# An antibody Fv against a SAV0927 family protein

The target was a SAV0927 family protein from Priestia, possibly a single domain of it: MLQEKETPIVYYYCIATDDCRYDFSIIYSNMFCGKAMVIFIQTGNMALLCSDDMEDEELQIEKLGIKIVDIIQCKTFLQLVLQQI

The starting Fv, numbered sequentially along each chain, was: VH: QVQLLESGGKLVKPGGSLRLSCAASGFTISEYQMIWIRQAPGKGLEWISYISRSTDRKIYADSLMGRFTISRDNAKNSLYLQMNSLRTEDTAVYYCARLPNWIYLGGQITATDQHWGQGTLVTVSS VL: DIVMTQSPLSLPVTPGEPASISCRSSQSLNKDTLVVFLEWYLQKPGQSPQLLIYLASNRASGVPDRFSGSGSGTDFTLKISRVEAEDAGVYYCMQRYKHPYTFGGGTKVEIK

Computed backbone of the complex, before any changes:
Amino acid sequence: MLQEKETPIVYYYCIATDDCRYDFSIIYSNMFCGKAMVIFIQTGNMALLCSDDMEDEELQIEKLGIKIVDIIQCKTFLQLVLQQI
Amino acid sequence: QVQLLESGGKLVKPGGSLRLSCAASGFTISEYQMIWIRQAPGKGLEWISYISRSTDRKIYADSLMGRFTISRDNAKNSLYLQMNSLRTEDTAVYYCARLPNWIYLGGQITATDQHWGQGTLVTVSS
Amino acid sequence: DIVMTQSPLSLPVTPGEPASISCRSSQSLNKDTLVVFLEWYLQKPGQSPQLLIYLASNRASGVPDRFSGSGSGTDFTLKISRVEAEDAGVYYCMQRYKHPYTFGGGTKVEIK
Repeated sequence: MLQEKETPIVYYYCIATDDCRYDFSIIYSNMFCGKAMVIFIQTGNMALLCSDDMEDEELQIEKLGIKIVDIIQCKTFLQLVLQQI
Repeated sequence: QVQLLESGGKLVKPGGSLRLSCAASGFTISEYQMIWIRQAPGKGLEWISYISRSTDRKIYADSLMGRFTISRDNAKNSLYLQMNSLRTEDTAVYYCARLPNWIYLGGQITATDQHWGQGTLVTVSS
Repeated sequence: DIVMTQSPLSLPVTPGEPASISCRSSQSLNKDTLVVFLEWYLQKPGQSPQLLIYLASNRASGVPDRFSGSGSGTDFTLKISRVEAEDAGVYYCMQRYKHPYTFGGGTKVEIK
């Protein structure tokens, strides 16, 4: 077997802060082993995250390119979203 | 109008199997996170299993040791708990519950309502 | 697993007086977040549990405003400003910060 096929579920979310808009694509797949692929559209950066790991994945969140002033708001949002997917 | 009705609880011998059902009405079960919680007689609440709304992600309490399986049948609008290798410590009232969905908009967070069923009693007698 | 510890285990209360219930978690329920992942439930005698408070301080629909929740980090409080007879039952805190979600051991509120 040289290929894997899946029809994953993709969620699109938007957060606006005072000065910035953040658009996230969140992809859940069995191939991600209990995590979701989070893509920050504006930067094209991505991370594998789950809600249980948010405090331990600070470096992964930094890779997304979220402005420092908005990190806590975006982490809160992602934790809530990933909790219910 | 929202209702959850558990059924299937009965007396079983240790090592037996049992399937619990939770019939949902007044809402579409696949749009919500669903959970099973149990309460042993005279004891507190114990979360035991979770199923995500649209991805069918399933999480179980470690205390179950792989013996239980949560599932959902969208056509019947029902949630199930398959219990295998039952033990006396599994004796409890089993509740199904609808977890709220979070609504995060403009920096404000609200939640949909949460609902619980009336519970169904499972007795495992040695 | 996150351990949730409630105190007191039993709380006799005179109708019309305030009541306060404590819950402590073994780790923070809001590290680097704007919300606290804590819920409060009431189980009245012979009934299923019902949600009172979500995200530590938000009242669920239909919950009277005499109920209020507060706290952050590892220390949380549920207050009832004037206890009524229908408030009798067992109160549970539950964390939704990390799976598995865990309940406190419960606080039984009894009307004297």

All structures and binding effects described here were predicted by computation, and none was measured.

## Heavy-chain CDR-H2 and the target's strands

The first round put lysine in place of heavy-chain Arg53, which only grazed target Tyr11, Tyr13 and Gln84. The design ranked about level with the parent sequence, which was retained. Lysine rested against Gln84, and one long, positive side chain apparently served as well as another.

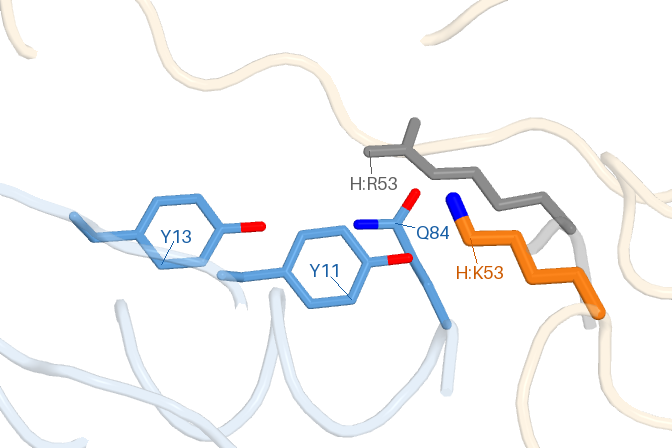
Lysine in place of heavy-chain Arg53 near target Tyr11, Tyr13 and Gln84, with the old side chain gray, the new one orange and target residues blue. Only one of the repeated predictions is pictured each time, with dashes for its possible hydrogen bonds; only those that persist from model to model count as bonds in the text.

Next came phenylalanine in place of heavy-chain Ser54, a hydrogen-bond partner of target Tyr11. This change was expected to enhance affinity and was carried forward. The ring lay against target Ile9, Tyr11 and Tyr28, while heavy-chain Arg53 gained a hydrogen bond to target Gln84. Covering these hydrophobic strand residues was probably worth more than the serine's polar contact.

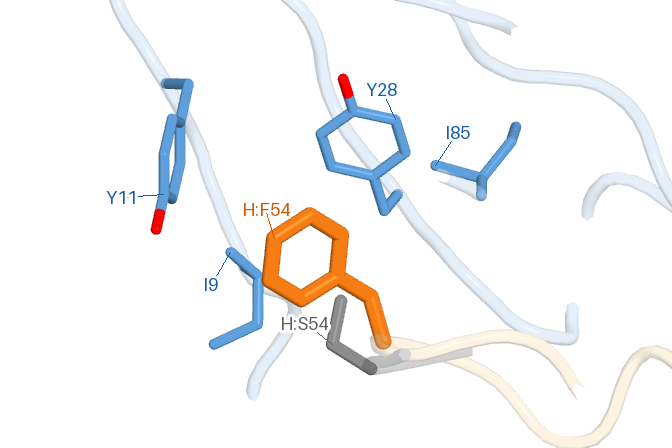
Phenylalanine in place of heavy-chain Ser54 beside target Ile9, Tyr11 and Tyr28, with the old binder laid onto the new pose.

## Light-chain CDR-L1 and the helical surface

Round three combined leucine in place of heavy-chain Phe54, arginine in place of light-chain Thr33 and proline in place of light-chain Leu34. Phe54 had covered the strand patch, Thr33 had touched target Thr76, and Leu34 had contacted target Ile72, Gln73 and Thr76, bonding to the last through its backbone. The combination ranked worse and was dropped. Leucine missed Ile9, and proline, which has no backbone NH, lost the bond to Thr76. Arginine formed a salt bridge with target Glu55 but sat near the like-charged target Lys75. Any of these could have contributed.

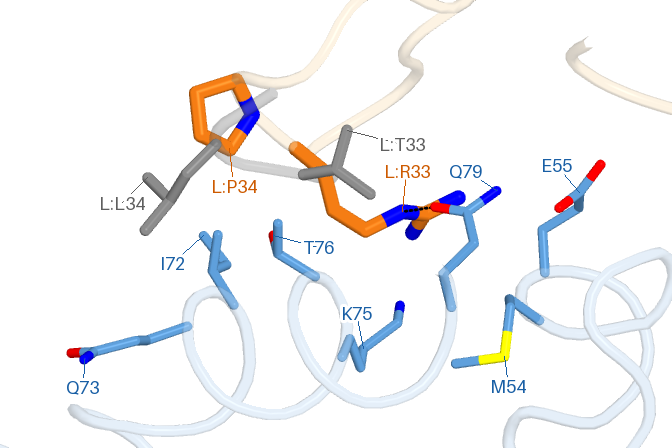
Arginine and proline in place of light-chain Thr33 and Leu34, near target Glu55, Ile72, Lys75 and Thr76.

Tyrosine was then tried in place of light-chain Phe37, which lay against target Gln79, Leu80 and Gln83. The result was inferior by the score, so phenylalanine stayed. Tyrosine kept these contacts and added a hydrogen bond to Gln79, which may not have repaid the cost of taking its hydroxyl out of water.

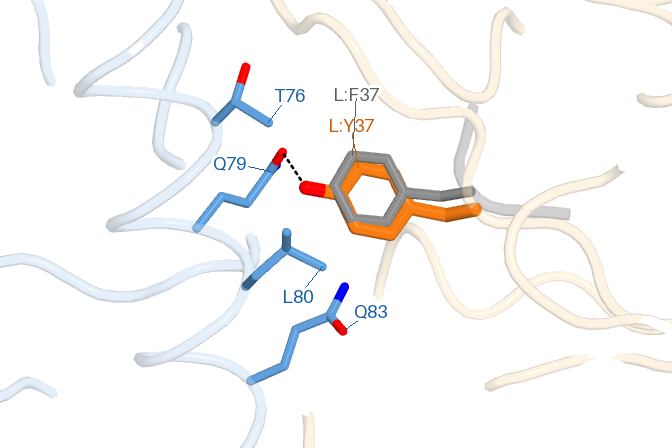
Tyrosine in place of light-chain Phe37, with target Gln79, Leu80 and Gln83.

## CDR-H2 and the target's C-terminus

The fifth round altered the heavy chain, with alanine in place of Ser52 and isoleucine in place of both Thr55 and Thr110. Ser52 had touched target Ile85, Thr55 had touched target Tyr28 and Ser29, and Thr110 had no stable contact. Together the changes were expected to help, and all entered the parent sequence. Ala52 stayed against Ile85, Ile55 additionally reached target Gly34 and Ile85, and Ile110 remained out of contact. Heavy-chain Arg53 gained a backbone-to-backbone hydrogen bond with target Gln84. A more hydrophobic surround for the terminal Ile85 was a plausible cause, although no change was tested alone.

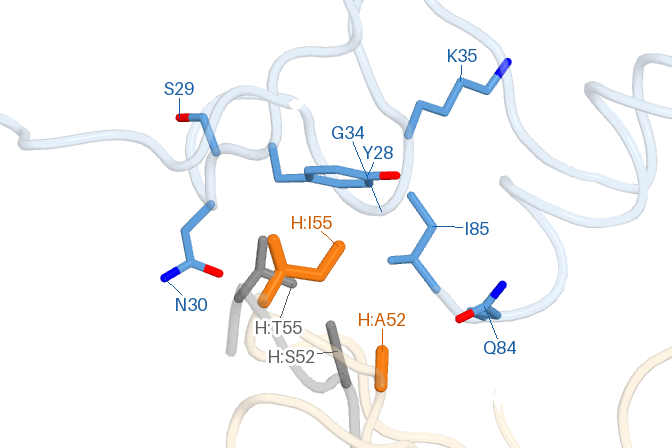
Alanine and isoleucine in place of heavy-chain Ser52 and Thr55, near target Tyr28, Ser29, Gly34 and Ile85.

Round six placed asparagine at heavy-chain Arg53, by then packed against and hydrogen-bonded to target Gln84. The change was expected to reduce affinity and was not kept. Asparagine preserved those interactions, but heavy-chain Phe54 lost target Tyr28 and Ile55 lost target Gly34. Since lysine had been tolerated, length or positive charge here may have helped to seat the loop.

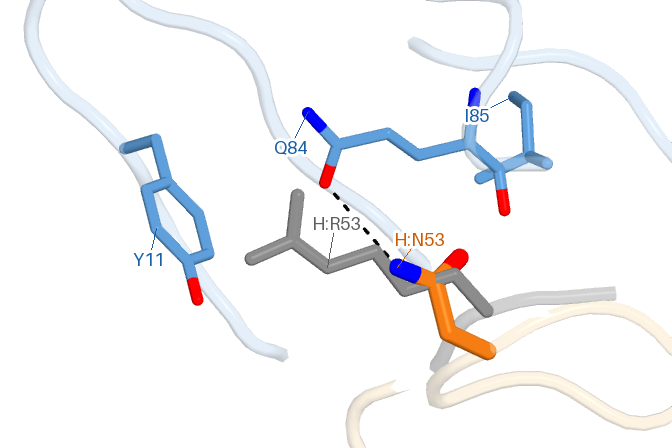
Asparagine in place of heavy-chain Arg53, with target Tyr11, Gln84 and Ile85.

In round seven, tyrosine stood in place of heavy-chain Phe54, the ring on target Ile9, Tyr11 and Tyr28. It ranked far worse, and the parent sequence was unchanged. Tyrosine kept the packing and hydrogen-bonded to Tyr11, but the backbone bond between heavy-chain Arg53 and target Gln84 disappeared. The hydroxyl may have shifted the loop, though the contacts hardly explained so large an effect.

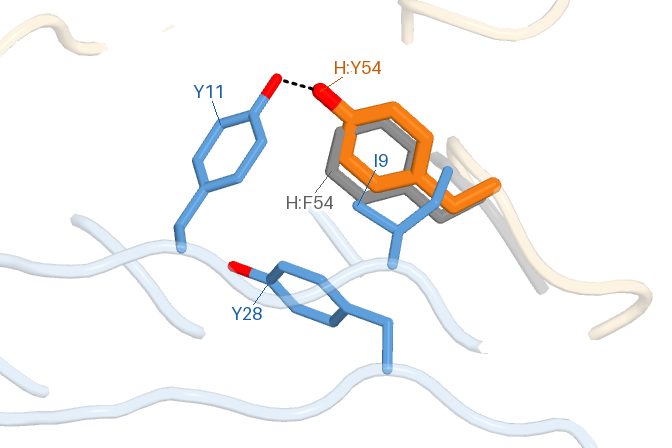
Tyrosine in place of heavy-chain Phe54, with target Ile9, Tyr11 and Tyr28.

The eighth round used glycine in place of heavy-chain Phe54, phenylalanine in place of light-chain Leu55 and arginine in place of light-chain Tyr101. The old residues had respectively covered the strand patch, touched target Leu80 and hydrogen-bonded to target Gln83. This set was expected to hurt greatly and was discarded. Phe55 still met Leu80, but glycine left the patch almost bare and arginine scarcely reached Gln83. Both losses probably counted.

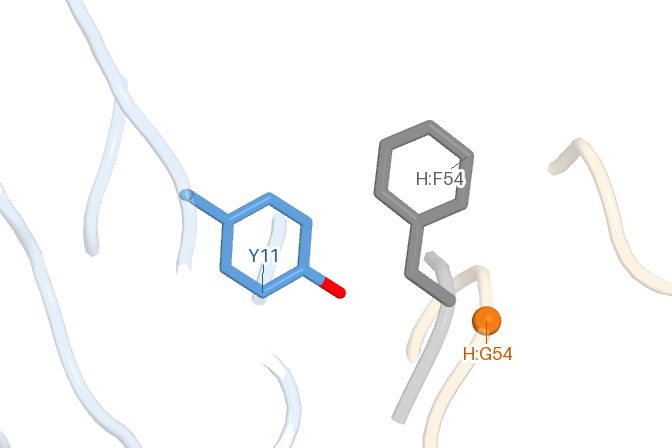
Glycine in place of heavy-chain Phe54 near target Tyr11, with the old binder laid onto the new pose.

Round nine brought threonine in place of heavy-chain Ile55, glycine in place of light-chain Asp32 and tryptophan in place of light-chain Tyr101. Ile55 had spanned target Tyr28, Ser29, Gly34 and Ile85, Asp32 had formed a salt bridge with target Lys75 despite nearby Glu55 and Glu58, and Tyr101 had bonded to target Gln83. By the score the variant was inferior, and it was set aside. Threonine retained only Tyr28 and Ser29, while the salt bridge and the Gln83 bond vanished, so the penalty may have been shared.

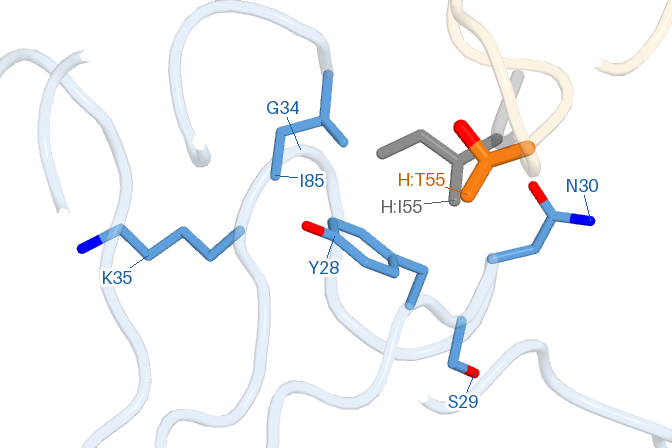
Threonine in place of heavy-chain Ile55, near target Tyr28, Ser29, Gly34 and Ile85.

## The helix face around target Leu80

Leucine in place of heavy-chain Tyr104, which lay on target Phe77 and Leu80, was the tenth round's only change. It was expected to make little difference and was not adopted. Leucine kept the Phe77 contact alone, suggesting that this position did not need an aromatic ring.

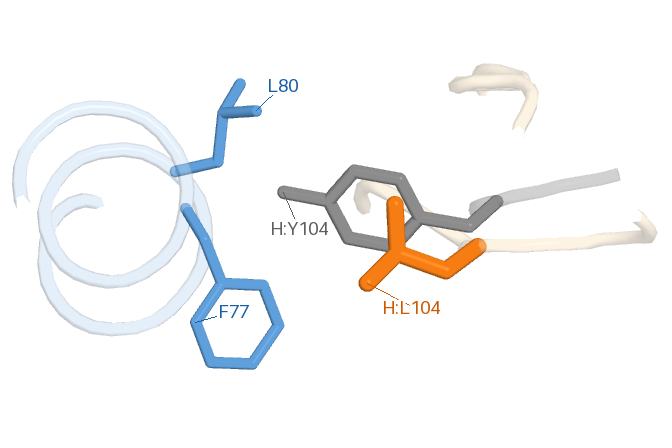
Leucine in place of heavy-chain Tyr104, with target Phe77 and Leu80.

Round eleven put alanine in place of light-chain Phe37, still against target Gln79, Leu80 and Gln83. Predicted affinity was reduced, and Phe37 was retained. Alanine made no lasting contact, and light-chain Tyr101 lost its bond to Gln83. Taken with the tyrosine result, this suggested a site suited to nonpolar bulk.

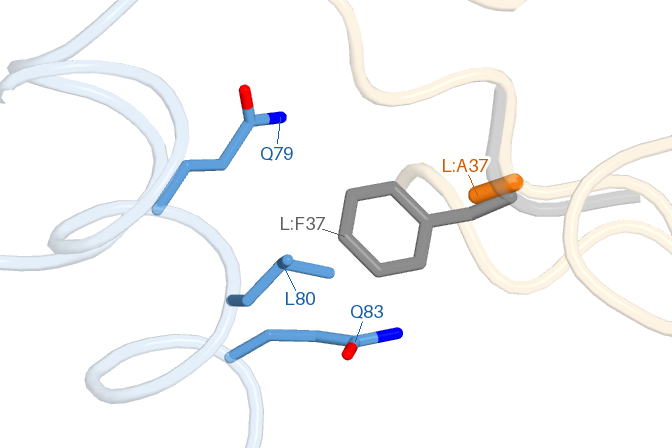
Alanine in place of light-chain Phe37, with target Gln79, Leu80 and Gln83.

## CDR-H2 and the light-chain loops

The twelfth round joined serine in place of heavy-chain Ala52, isoleucine in place of heavy-chain Phe54 and glycine in place of light-chain Asp32. These had contacted target Ile85, the strand patch and chiefly target Lys75, respectively. The design ranked far worse and was dropped. Serine still touched Ile85, but isoleucine reached only target Ile9, and glycine could form no salt bridge. Uncovering the target's tyrosines and leaving Lys75 unpaired were both likely costs.

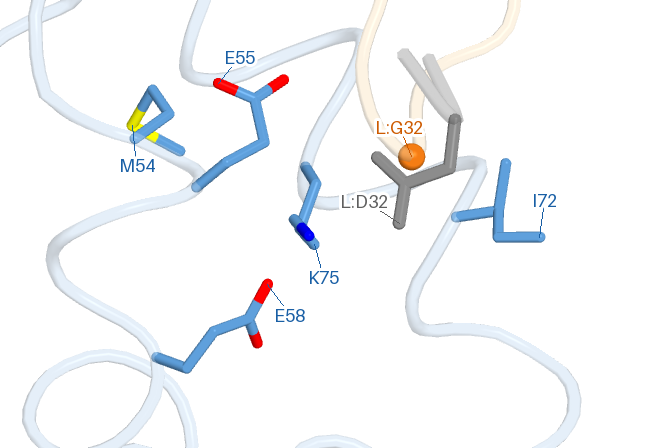
Glycine in place of light-chain Asp32, near target Glu55, Glu58, Ile72 and Lys75.

Round thirteen gave the heavy chain histidine in place of Tyr50, glutamine in place of Ile55 and serine in place of Asn101. Tyr50 had brushed target Gln83, Gln84 and Ile85, Ile55 had bridged from target Tyr28 to Ile85, and Asn101 had rested on Gln84. A large reduction in affinity was expected, so the parent sequence stood. Glutamine bonded to the backbone of target Ser29 and Lys35 but left Gly34 and Ile85, while histidine and serine made only glancing contact. The new polar bonds seemingly could not replace the packing lost around the C-terminus.

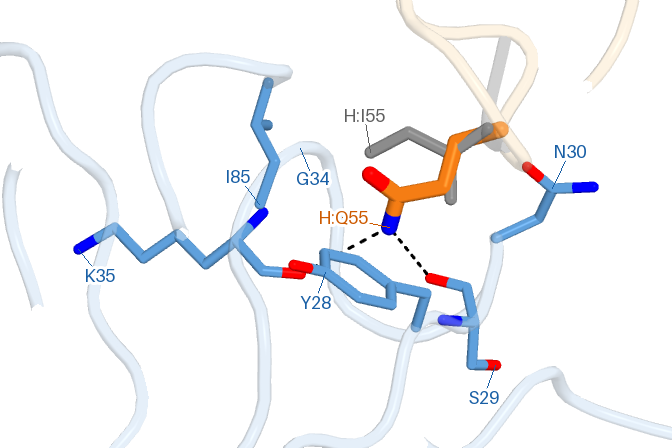
Glutamine in place of heavy-chain Ile55, near target Tyr28, Ser29, Lys35 and Ile85.

Serine in place of heavy-chain Tyr50, tyrosine in place of heavy-chain Asp56 and threonine in place of light-chain Arg96 made up round fourteen. Tyr50 had been marginal, while Asp56 and Arg96 had bonded through their backbones to target Asn30 and Gln83, respectively. The score was about even, and none was kept. Serine lacked stable contact, threonine added a side-chain bond to Gln83, and both backbone bonds survived, perhaps explaining the tolerance.

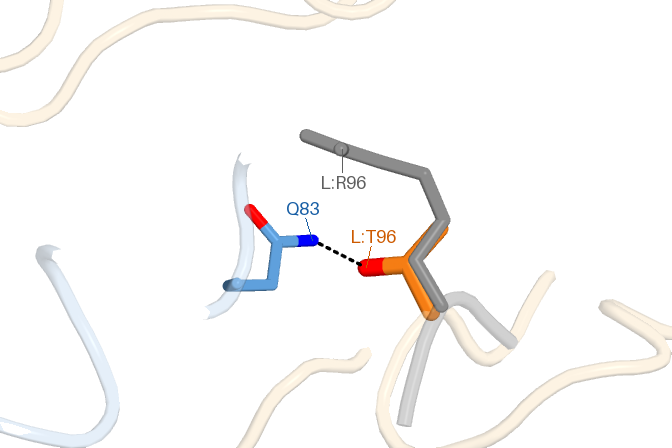
Threonine in place of light-chain Arg96, with target Gln83.

The fifteenth round introduced phenylalanine in place of heavy-chain Tyr50, asparagine in place of heavy-chain Arg57 and arginine in place of light-chain Lys98. Tyr50 had skimmed the target's C-terminus, Arg57 had touched target Gly34 and bonded to the Ile85 backbone, and Lys98 had formed salt bridges with target Asp52 and Asp56. This design was superior by the score and became the parent sequence. Phe50 settled on Ile85, Asn57 preserved the old contacts, and Arg98 kept the salt bridges while packing against Asp52. Closer packing at either site could have accounted for the gain.

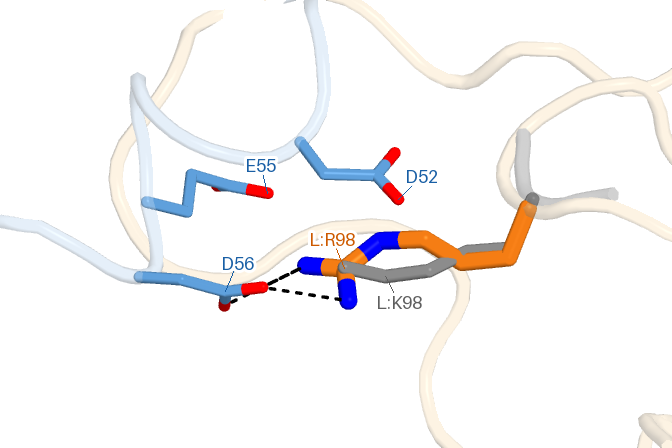
Arginine in place of light-chain Lys98, with target Asp52, Glu55 and Asp56.

Round sixteen put aspartate in place of light-chain Thr33, which hydrogen-bonded to target Glu55 and Gln79 and touched Lys75 and Thr76. The change was expected to hurt and was rejected. Aspartate only grazed target Ile72, and light-chain Leu34 shifted toward the vacated site. Repulsion from Glu55 may have rearranged the loop, and neither charge tried here had appeared in an improved design.

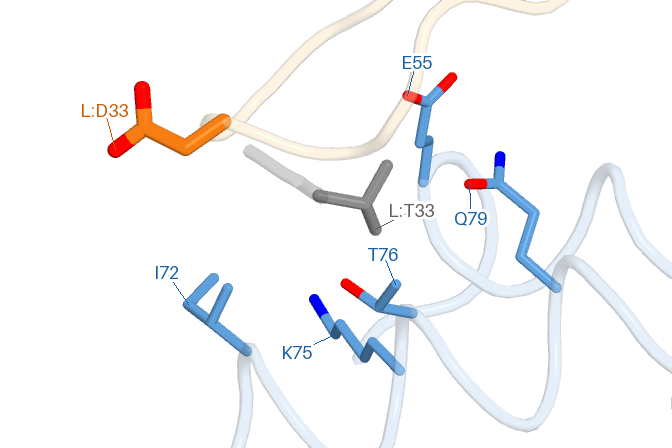
Aspartate in place of light-chain Thr33, near target Glu55, Ile72, Lys75 and Gln79.

Round seventeen tested proline in place of heavy-chain Ile55, phenylalanine in place of heavy-chain Tyr104 and valine in place of light-chain Tyr97. Ile55 had reached from target Tyr28 to Ile85, Tyr104 had touched target Phe77, and Tyr97 had bonded to target Glu55. The variant ranked far worse and was not kept. Phe104 added target Leu80 and Val81, but proline touched only target Asn30 and valine lost Glu55. Heavy-chain Phe50 and Ala52 also left Ile85, so distortion of CDR-H2 plausibly contributed.

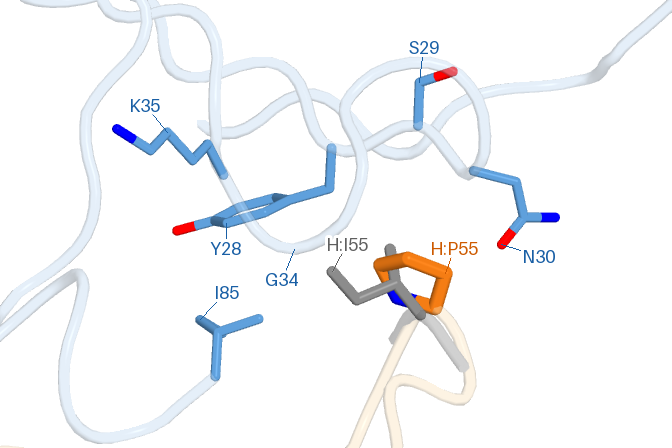
Proline in place of heavy-chain Ile55, near target Tyr28, Asn30, Gly34 and Ile85.

## The whole interface

The best design came from round fifteen and ranked far better than the start, with a confidently predicted interface. It carried new heavy-chain Phe50, Ala52, Phe54, Ile55, Asn57 and Ile110, and light-chain Arg98: VH: QVQLLESGGKLVKPGGSLRLSCAASGFTISEYQMIWIRQAPGKGLEWISFIARFIDNKIYADSLMGRFTISRDNAKNSLYLQMNSLRTEDTAVYYCARLPNWIYLGGQIIATDQHWGQGTLVTVSS VL: DIVMTQSPLSLPVTPGEPASISCRSSQSLNKDTLVVFLEWYLQKPGQSPQLLIYLASNRASGVPDRFSGSGSGTDFTLKISRVEAEDAGVYYCMQRYRHPYTFGGGTKVEIK

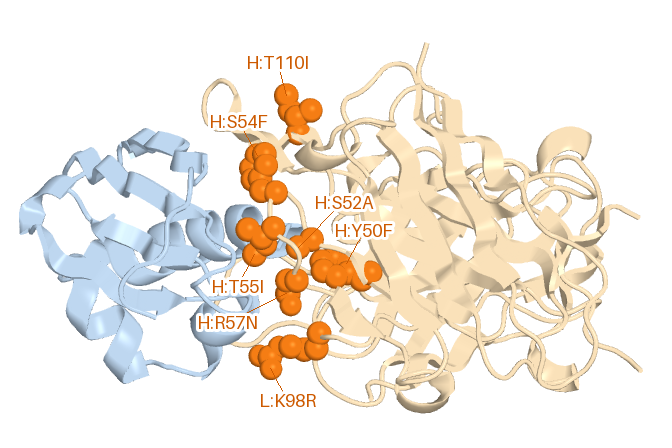
The final complex, with the target pale blue, the binder pale orange and side chains that differ from the start as orange spheres.

The predictions favored phenylalanine at heavy-chain 54 over target Ile9, Tyr11 and Tyr28, and a long, positive residue at heavy-chain 53. They also favored nonpolar heavy-chain residues at 50, 52 and 55 around target Ile85, although that evidence came from combined changes.

On the helices, the predictions favored phenylalanine at light-chain 37 against target Leu80, which heavy-chain Trp102 and Ile109 also covered, and a small, neutral hydrogen-bonding residue at light-chain 33. The best design paired light-chain Asp32 with target Lys75, light-chain Arg98 with target Asp52 and Asp56, and light-chain Tyr97 and Tyr101 with target Glu55 and Gln83, though none was tested singly.

The predictions disfavored adding a hydroxyl to the phenylalanine at heavy-chain 54 or light-chain 37, shrinking either ring, and placing aspartate beside target Glu55. Designs with proline at light-chain 34 or heavy-chain 55 also ranked worse, and an extra hydrogen bond was no guarantee of higher predicted affinity.